Scientist: The target is a cyclophilin-like domain-containing protein from Intestinibaculum porci: MKKLLTVLLVLGLWGCSSKKDTGSDTNNQENVKVEEKQQAKTMTLSVNKQKYKVTLLSNKSANSLLSIAPIELNCAKDRHGYYCELDNALNVADKTAGAMKKGDLYVKGGHTLYIATKAETLNTKITRLGTIDEKGVDALAKSDGVGTINK

The starting binder is a nanobody: QVQLQESGGGLVQAGGSLRLSCAASGRTDSIVAMGWFRQAPGKEREFVATISLATGRTYYTDSVKGRFTISRDNAKNTVYLQMNSLKPDDTAVYYCAAGRYFRKGMTKEEDYAYWGQGTQVTVSS

In silico complex, binder last:
Amino acid sequence: MKKLLTVLLVLGLWGCSSKKDTGSDTNNQENVKVEEKQQAKTMTLSVNKQKYKVTLLSNKSANSLLSIAPIELNCAKDRHGYYCELDNALNVADKTAGAMKKGDLYVKGGHTLYIATKAETLNTKITRLGTIDEKGVDALAKSDGVGTINK
Amino acid sequence: QVQLQESGGGLVQAGGSLRLSCAASGRTDSIVAMGWFRQAPGKEREFVATISLATGRTYYTDSVKGRFTISRDNAKNTVYLQMNSLKPDDTAVYYCAAGRYFRKGMTKEEDYAYWGQGTQVTVSS
């Protein structure tokens, strides 16, 4: 008779006391919070009293840039972009740059912080850190001096 | 590259004042920070004060807060250290230093790429 199956199913539930199920609910809450913590981080670049929003990638190298802010850097321009020199190298995960876009933020050799001012393909090894708005690049390209990076 | 020239050191009685100057020359467009360190006899050189040439933000070591003031004159590429209420413990050689960046907590010798020859400050009882 199928009555024995019903009794066995009831006994089967005893082994699971569902403390594992309680853990599943807790895990769901933790997963939601983890996803919320992965939102992009931002910084501000200030030059000549103008502020530019920097959107950072989620990686160790971008976090090391965050950890040194606030910092005031000597900056200049060359054919690749606006760049600032760091005396202390960032954490890096250098890869061949490939296709750069206007507004890409990267570090070369751990110590030269670049914002690309044009699209180009680079064969050099660099570490990508983030981006700035293209409107910021056009205004930044007119800038003369010391760059301040703030949280 | 960058040369730093200190002046204003000397002998002063406790409670007195001195003003140190440091003039930068050469490639002064490459520096963002200027500051002062000091070395007392038999001791390691220690940080005193620093200033951002871009923003004017300052840091001081605790033992000089309220007594020493660092200031800048960017037109002359010069920084000053006004030292008031001097104590015998302030006796040291004072070194001007310049850095290529300015950061929070810029108190370590490794932050500074350029150094002056030093000027003696002696505070008598």

Where do they meet?

Colleague: The site centers on the target's strand from Ile71 to Asn74, with Val146 on another strand, Pro70 and Asp87 in loops, and Ser67 and Ile68 in a helix. All three nanobody binding loops, CDR1 to CDR3, reach it. Numbering runs sequentially along each chain, without an antibody scheme. Every structure and effect on binding here comes from computation rather than experiment.

Scientist: What does Phe102→Lys do in CDR3? The phenylalanine lies against target Glu72, and their backbones share a hydrogen bond.

Colleague: The candidate ranks far lower than the start, which remains the incumbent, our best design so far. It has no reliable modelled pose. Lysine could make the same backbone bond, so the loss probably comes from the missing ring.

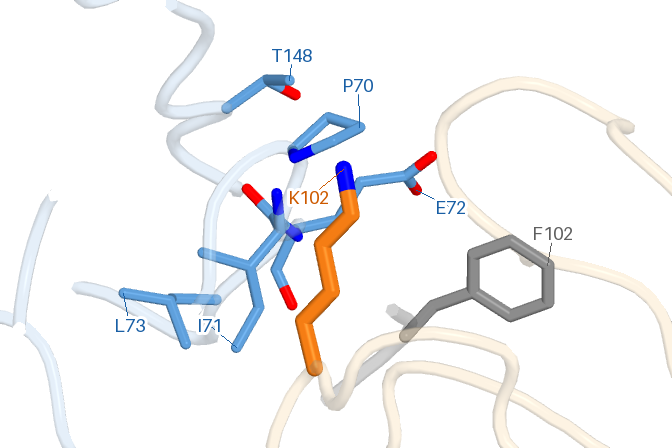
Phe102→Lys is overlaid on the starting pose, with the old side chain gray, the new one orange, and target residues, including Ile71 and Glu72, blue. Dashes in these pictures mark polar contacts in a single prediction; some don't hold up in repeat predictions, and the text doesn't count them.

Scientist: Its neighbor Tyr101 rests against the target's Ile71 and Asp87. What about Tyr101→Ser?

Colleague: That is predicted to bind far worse, and its placement is uncertain. Serine keeps a hydroxyl but is probably too small to cover the surface that tyrosine spans.

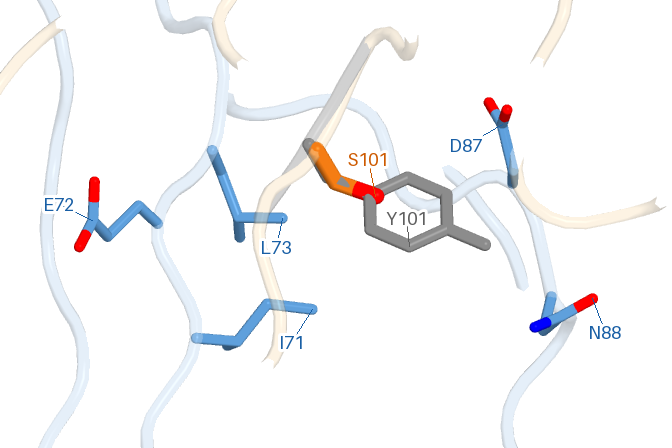
Tyr101→Ser is overlaid on the starting pose near target Ile71 and Asp87.

Scientist: And Tyr101→Glu, putting a longer side chain by those same residues?

Colleague: It also ranks far lower, with no dependable pose. Losing the ring may be the shared problem, and a negative charge near target Asp87 could add repulsion.

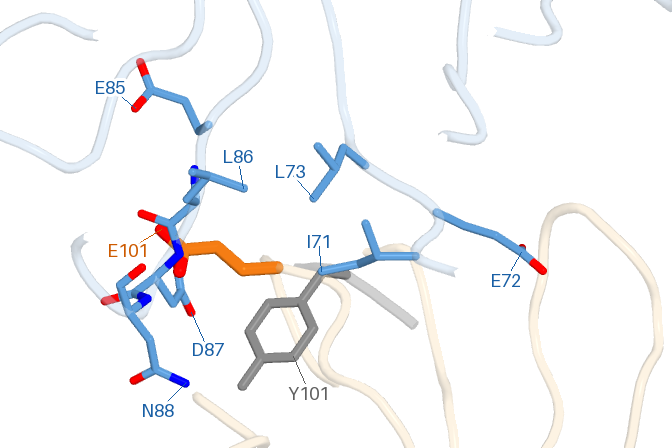
Tyr101→Glu is set on the starting pose beside target Ile71, Glu72 and Asp87.

Scientist: In CDR2, Thr55 touches target Glu72 and hydrogen-bonds to it. How does Thr55→Val fare?

Colleague: Predicted binding is far worse, and no clear arrangement emerges. Valine has nearly threonine's shape, with a methyl in place of the hydroxyl, which points to the hydrogen bond as the important feature.

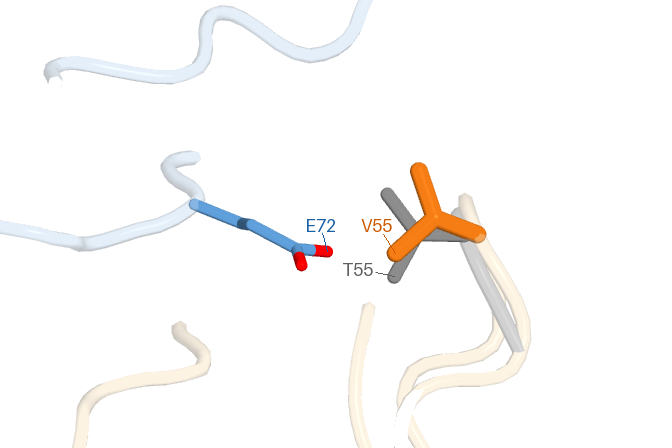
Thr55→Val is overlaid on the starting pose beside target Glu72.

Scientist: What happens with Phe102→Arg, where the ring meets target Glu72?

Colleague: It ranks far lower and cannot be placed with confidence. A positive charge near glutamate sounds attractive, but apparently it cannot replace the ring's packing.

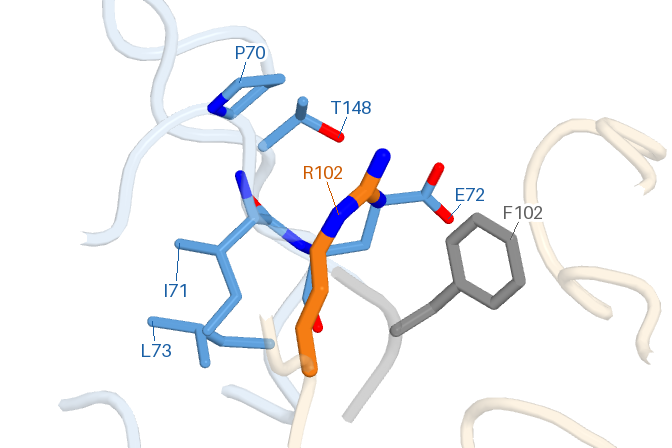
Phe102→Arg is set on the starting pose near target Pro70, Ile71 and Glu72.

Scientist: Ser52 in CDR2 also hydrogen-bonds to target Glu72. What comes of Ser52→His?

Colleague: The candidate is predicted to bind far worse, with its pose unresolved. Histidine can form hydrogen bonds, but its ring may not fit where the small serine does.

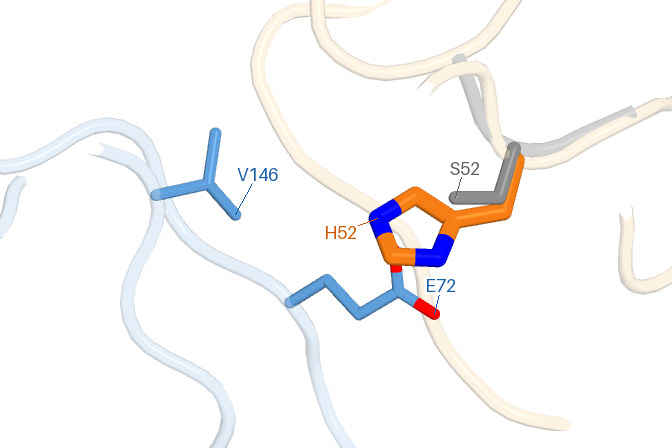
Ser52→His is overlaid on the starting pose with target Glu72 and Val146.

Scientist: How about Thr55→Ser, replacing the threonine that touches and bonds to target Glu72?

Colleague: It ranks higher and becomes the incumbent. Ser55 keeps the hydrogen bond, although both it and binder Val32 stop packing against Glu72. Together with the valine result, this suggests that the position needs the hydroxyl and does better without the methyl.

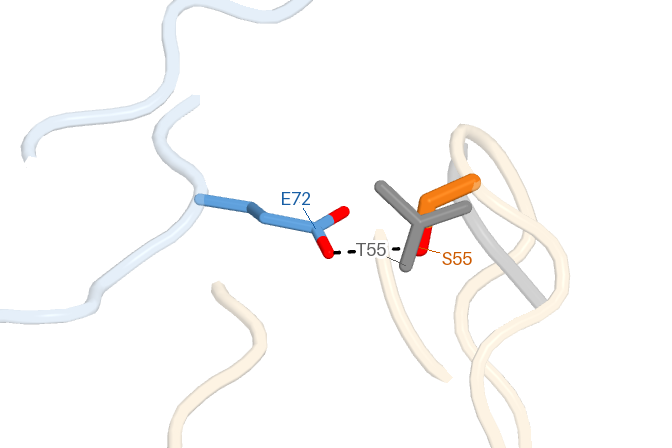
Thr55→Ser is shown beside target Glu72.

Scientist: In CDR1, Asp29 only grazes target Asn74. What does Asp29→Ser do?

Colleague: It is predicted to bind better, so it joins Ser55 in the incumbent. Ser29 still only skims Asn74, but binder Val32 regains its contact with target Glu72, and binder Lys104 now meets target Pro70. Shedding a negative charge near an acidic site may help, or the loops may settle differently. The local contact alone doesn't explain the gain.

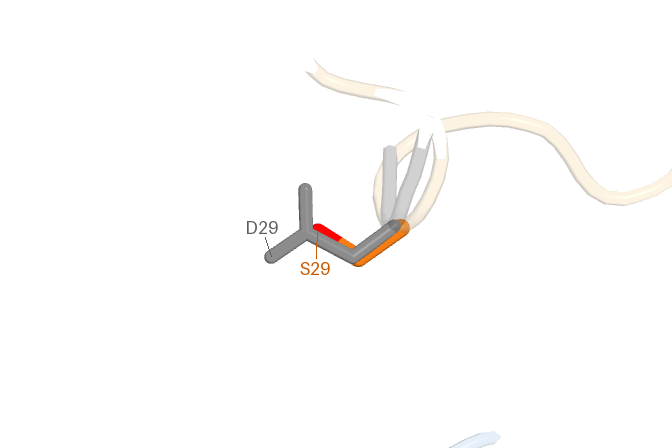
Asp29→Ser is shown with no target residue close enough to draw.

Scientist: Ala54 in CDR2 sits against target Val146. What about Ala54→His?

Colleague: It ranks about the same, and the incumbent keeps alanine. Histidine also rests on Val146, so there seems to be room for a larger residue but little reward.

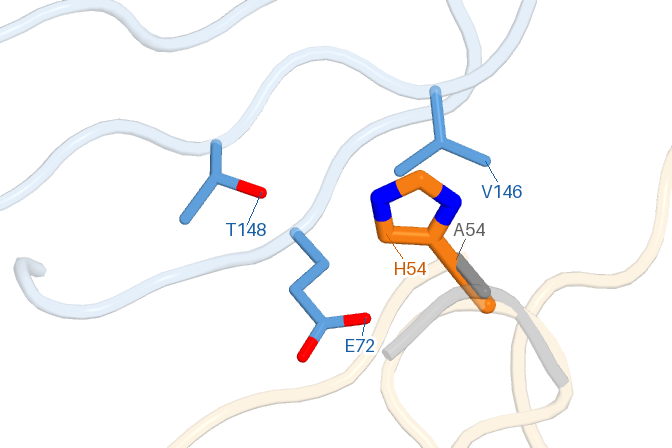
Ala54→His appears with target Glu72, Val146 and Thr148.

Scientist: And Phe102→Leu, which keeps a hydrophobic side chain at the contact with target Glu72?

Colleague: That ranks far lower, without a trustworthy pose. Hydrophobicity alone seems insufficient, perhaps because branched leucine lacks the ring's broad, flat face.

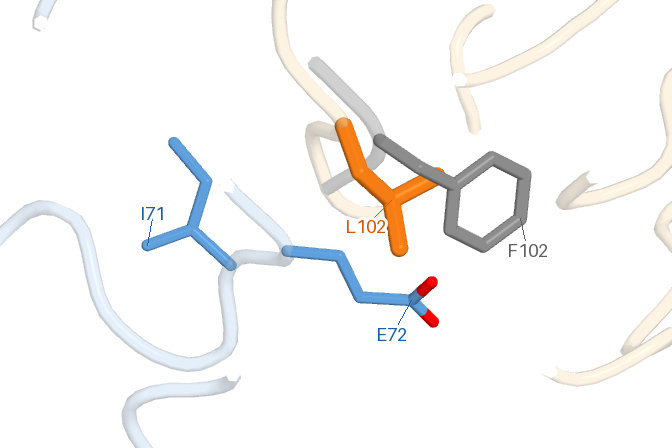
Phe102→Leu is overlaid on the incumbent's pose near target Ile71 and Glu72.

Scientist: Arg57 in CDR2 has no consistent contact with the target. How does Arg57→Asn fare?

Colleague: Predicted binding is better, and the change is carried forward. Asn57 brushes target Glu72, while binder Lys104 loses its contact with target Pro70. A shorter, neutral side chain might suit the neighboring serines better, but the contacts give no clear explanation.

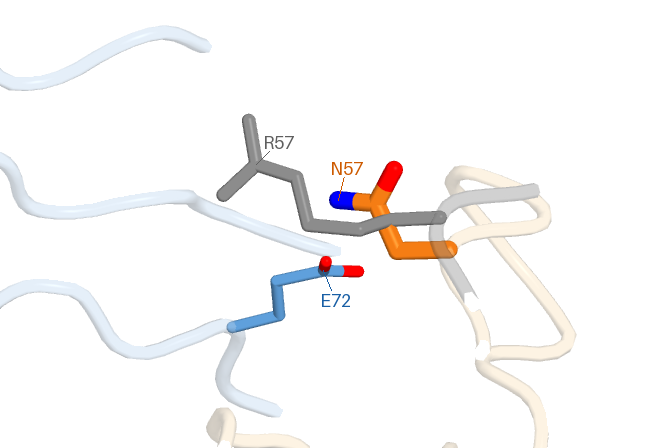
Arg57→Asn is shown beside target Glu72.

Scientist: What about Tyr101→Arg, where the tyrosine spans target Ile71 and Asp87?

Colleague: It ranks far lower, and its placement is unreliable. Arginine could in principle pair with Asp87, yet small, acidic and basic replacements all fare poorly here. The aromatic ring is probably what they lack.

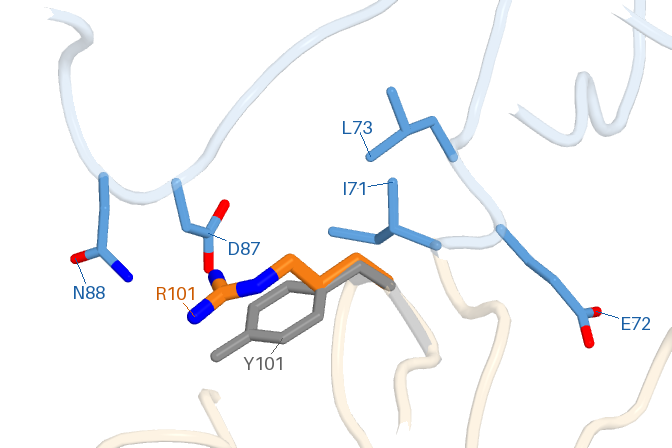
Tyr101→Arg is set on the incumbent's pose near target Ile71 and Asp87.

Scientist: Binder Ser52 still bonds to target Glu72. What does Ser52→His do now that Ser29, Ser55 and Asn57 are present?

Colleague: Again it is predicted to bind far worse, with no convincing pose. The apparent need for a small hydrogen-bond donor persists despite the changes around it.

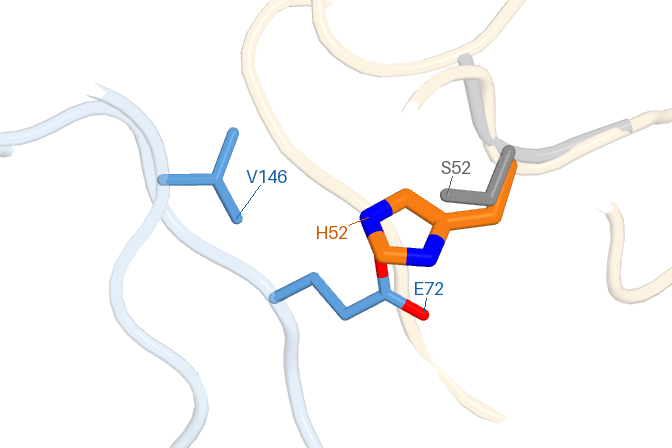
Ser52→His is overlaid on the incumbent's pose with target Glu72 and Val146.

Scientist: Arg100 in CDR3 forms a salt bridge with target Asp87. What follows from Arg100→Asn?

Colleague: The candidate ranks far lower. The bridge disappears, Asn100 only grazes target Asn74, and the nanobody shifts. Binder Ser29 gains a backbone hydrogen bond to Asn74, and binder Tyr101 trades target Asp87 for Leu86, while binder Val32 and Ala54 both leave target Val146. The salt bridge likely helps hold the whole nanobody in its orientation.

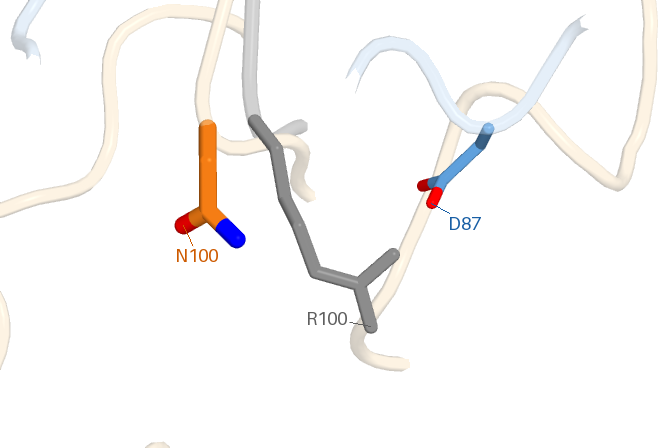
Arg100→Asn is shown with target Asp87.

Scientist: Arg103, also in CDR3, leans on target Ile71. How about Arg103→Phe?

Colleague: It is predicted to bind far worse, so the incumbent stands. Phe103 still meets Ile71, binder Ser29 gains a backbone hydrogen bond to target Asn74, and binder Tyr101 reaches target Leu86. However, binder Val32 and Ala54 again lose target Val146. That loss, or the removal of a positive charge near an acidic site, may outweigh the new contacts.

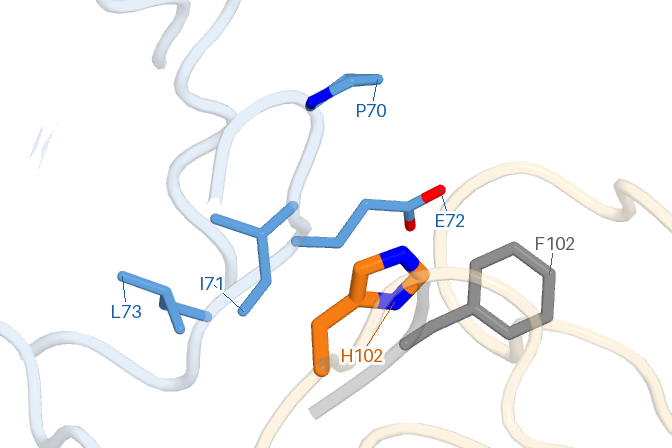
Phe102→His is overlaid on the incumbent's pose near target Ile71 and Glu72.

Scientist: The candidate that comes between Arg100→Asn and Arg103→Phe is Phe102→His, replacing the ring against target Glu72. How does it compare with the same incumbent?

Colleague: It too ranks far lower, with no settled pose. Histidine is aromatic but smaller and more polar, so the position seems to need a ring that is also hydrophobic.

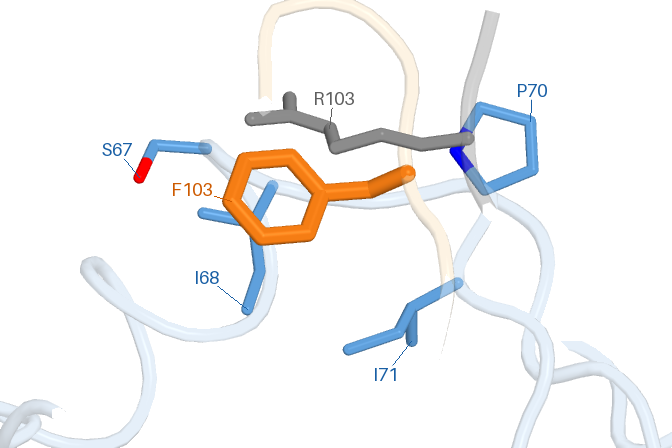
Arg103→Phe appears with target Ser67, Ile68, Pro70 and Ile71.

Scientist: Which design comes out best overall?

Colleague: The one carrying Asp29→Ser, Thr55→Ser and Arg57→Asn. It ranks far higher than the start and has a confidently predicted interface: QVQLQESGGGLVQAGGSLRLSCAASGRTSSIVAMGWFRQAPGKEREFVATISLASGNTYYTDSVKGRFTISRDNAKNTVYLQMNSLKPDDTAVYYCAAGRYFRKGMTKEEDYAYWGQGTQVTVSS

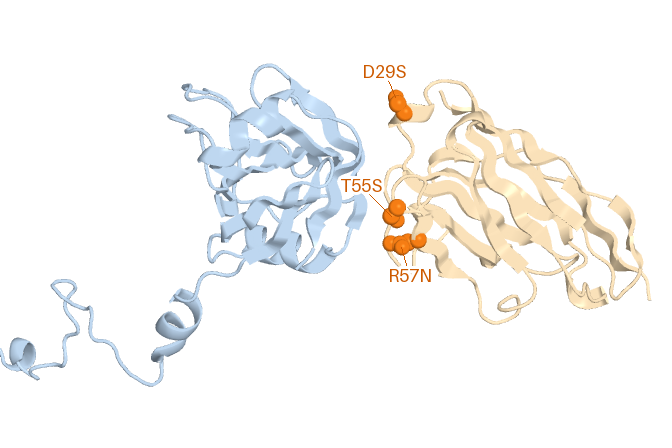
The final complex shows the target in pale blue and the binder in pale orange, with side chains that differ from the start as orange spheres.

Scientist: So what does this target want from a binder?

Colleague: The predictions favor surrounding target Glu72 with small hydroxyl donors at binder positions 52 and 55, and with Phe102, which supplies both a backbone hydrogen bond and a nonpolar ring. They also favor binder Tyr101 across target Ile71 and Asp87, binder Arg100 paired with Asp87, and binder Arg103 against Ile71. Binder Val32 and Ala54 cover target Val146, with histidine tolerated at 54. At the margins, neutral serine at 29 and asparagine at 57 are preferred to the charged originals.

They disfavor replacing either aromatic residue at 101 and 102, even with a charge that looks complementary, as well as adding bulk at 52 or removing the hydroxyl at 55. They also disfavor giving up the arginines at 100 and 103, where the replacements gain contacts elsewhere but let go of target Val146.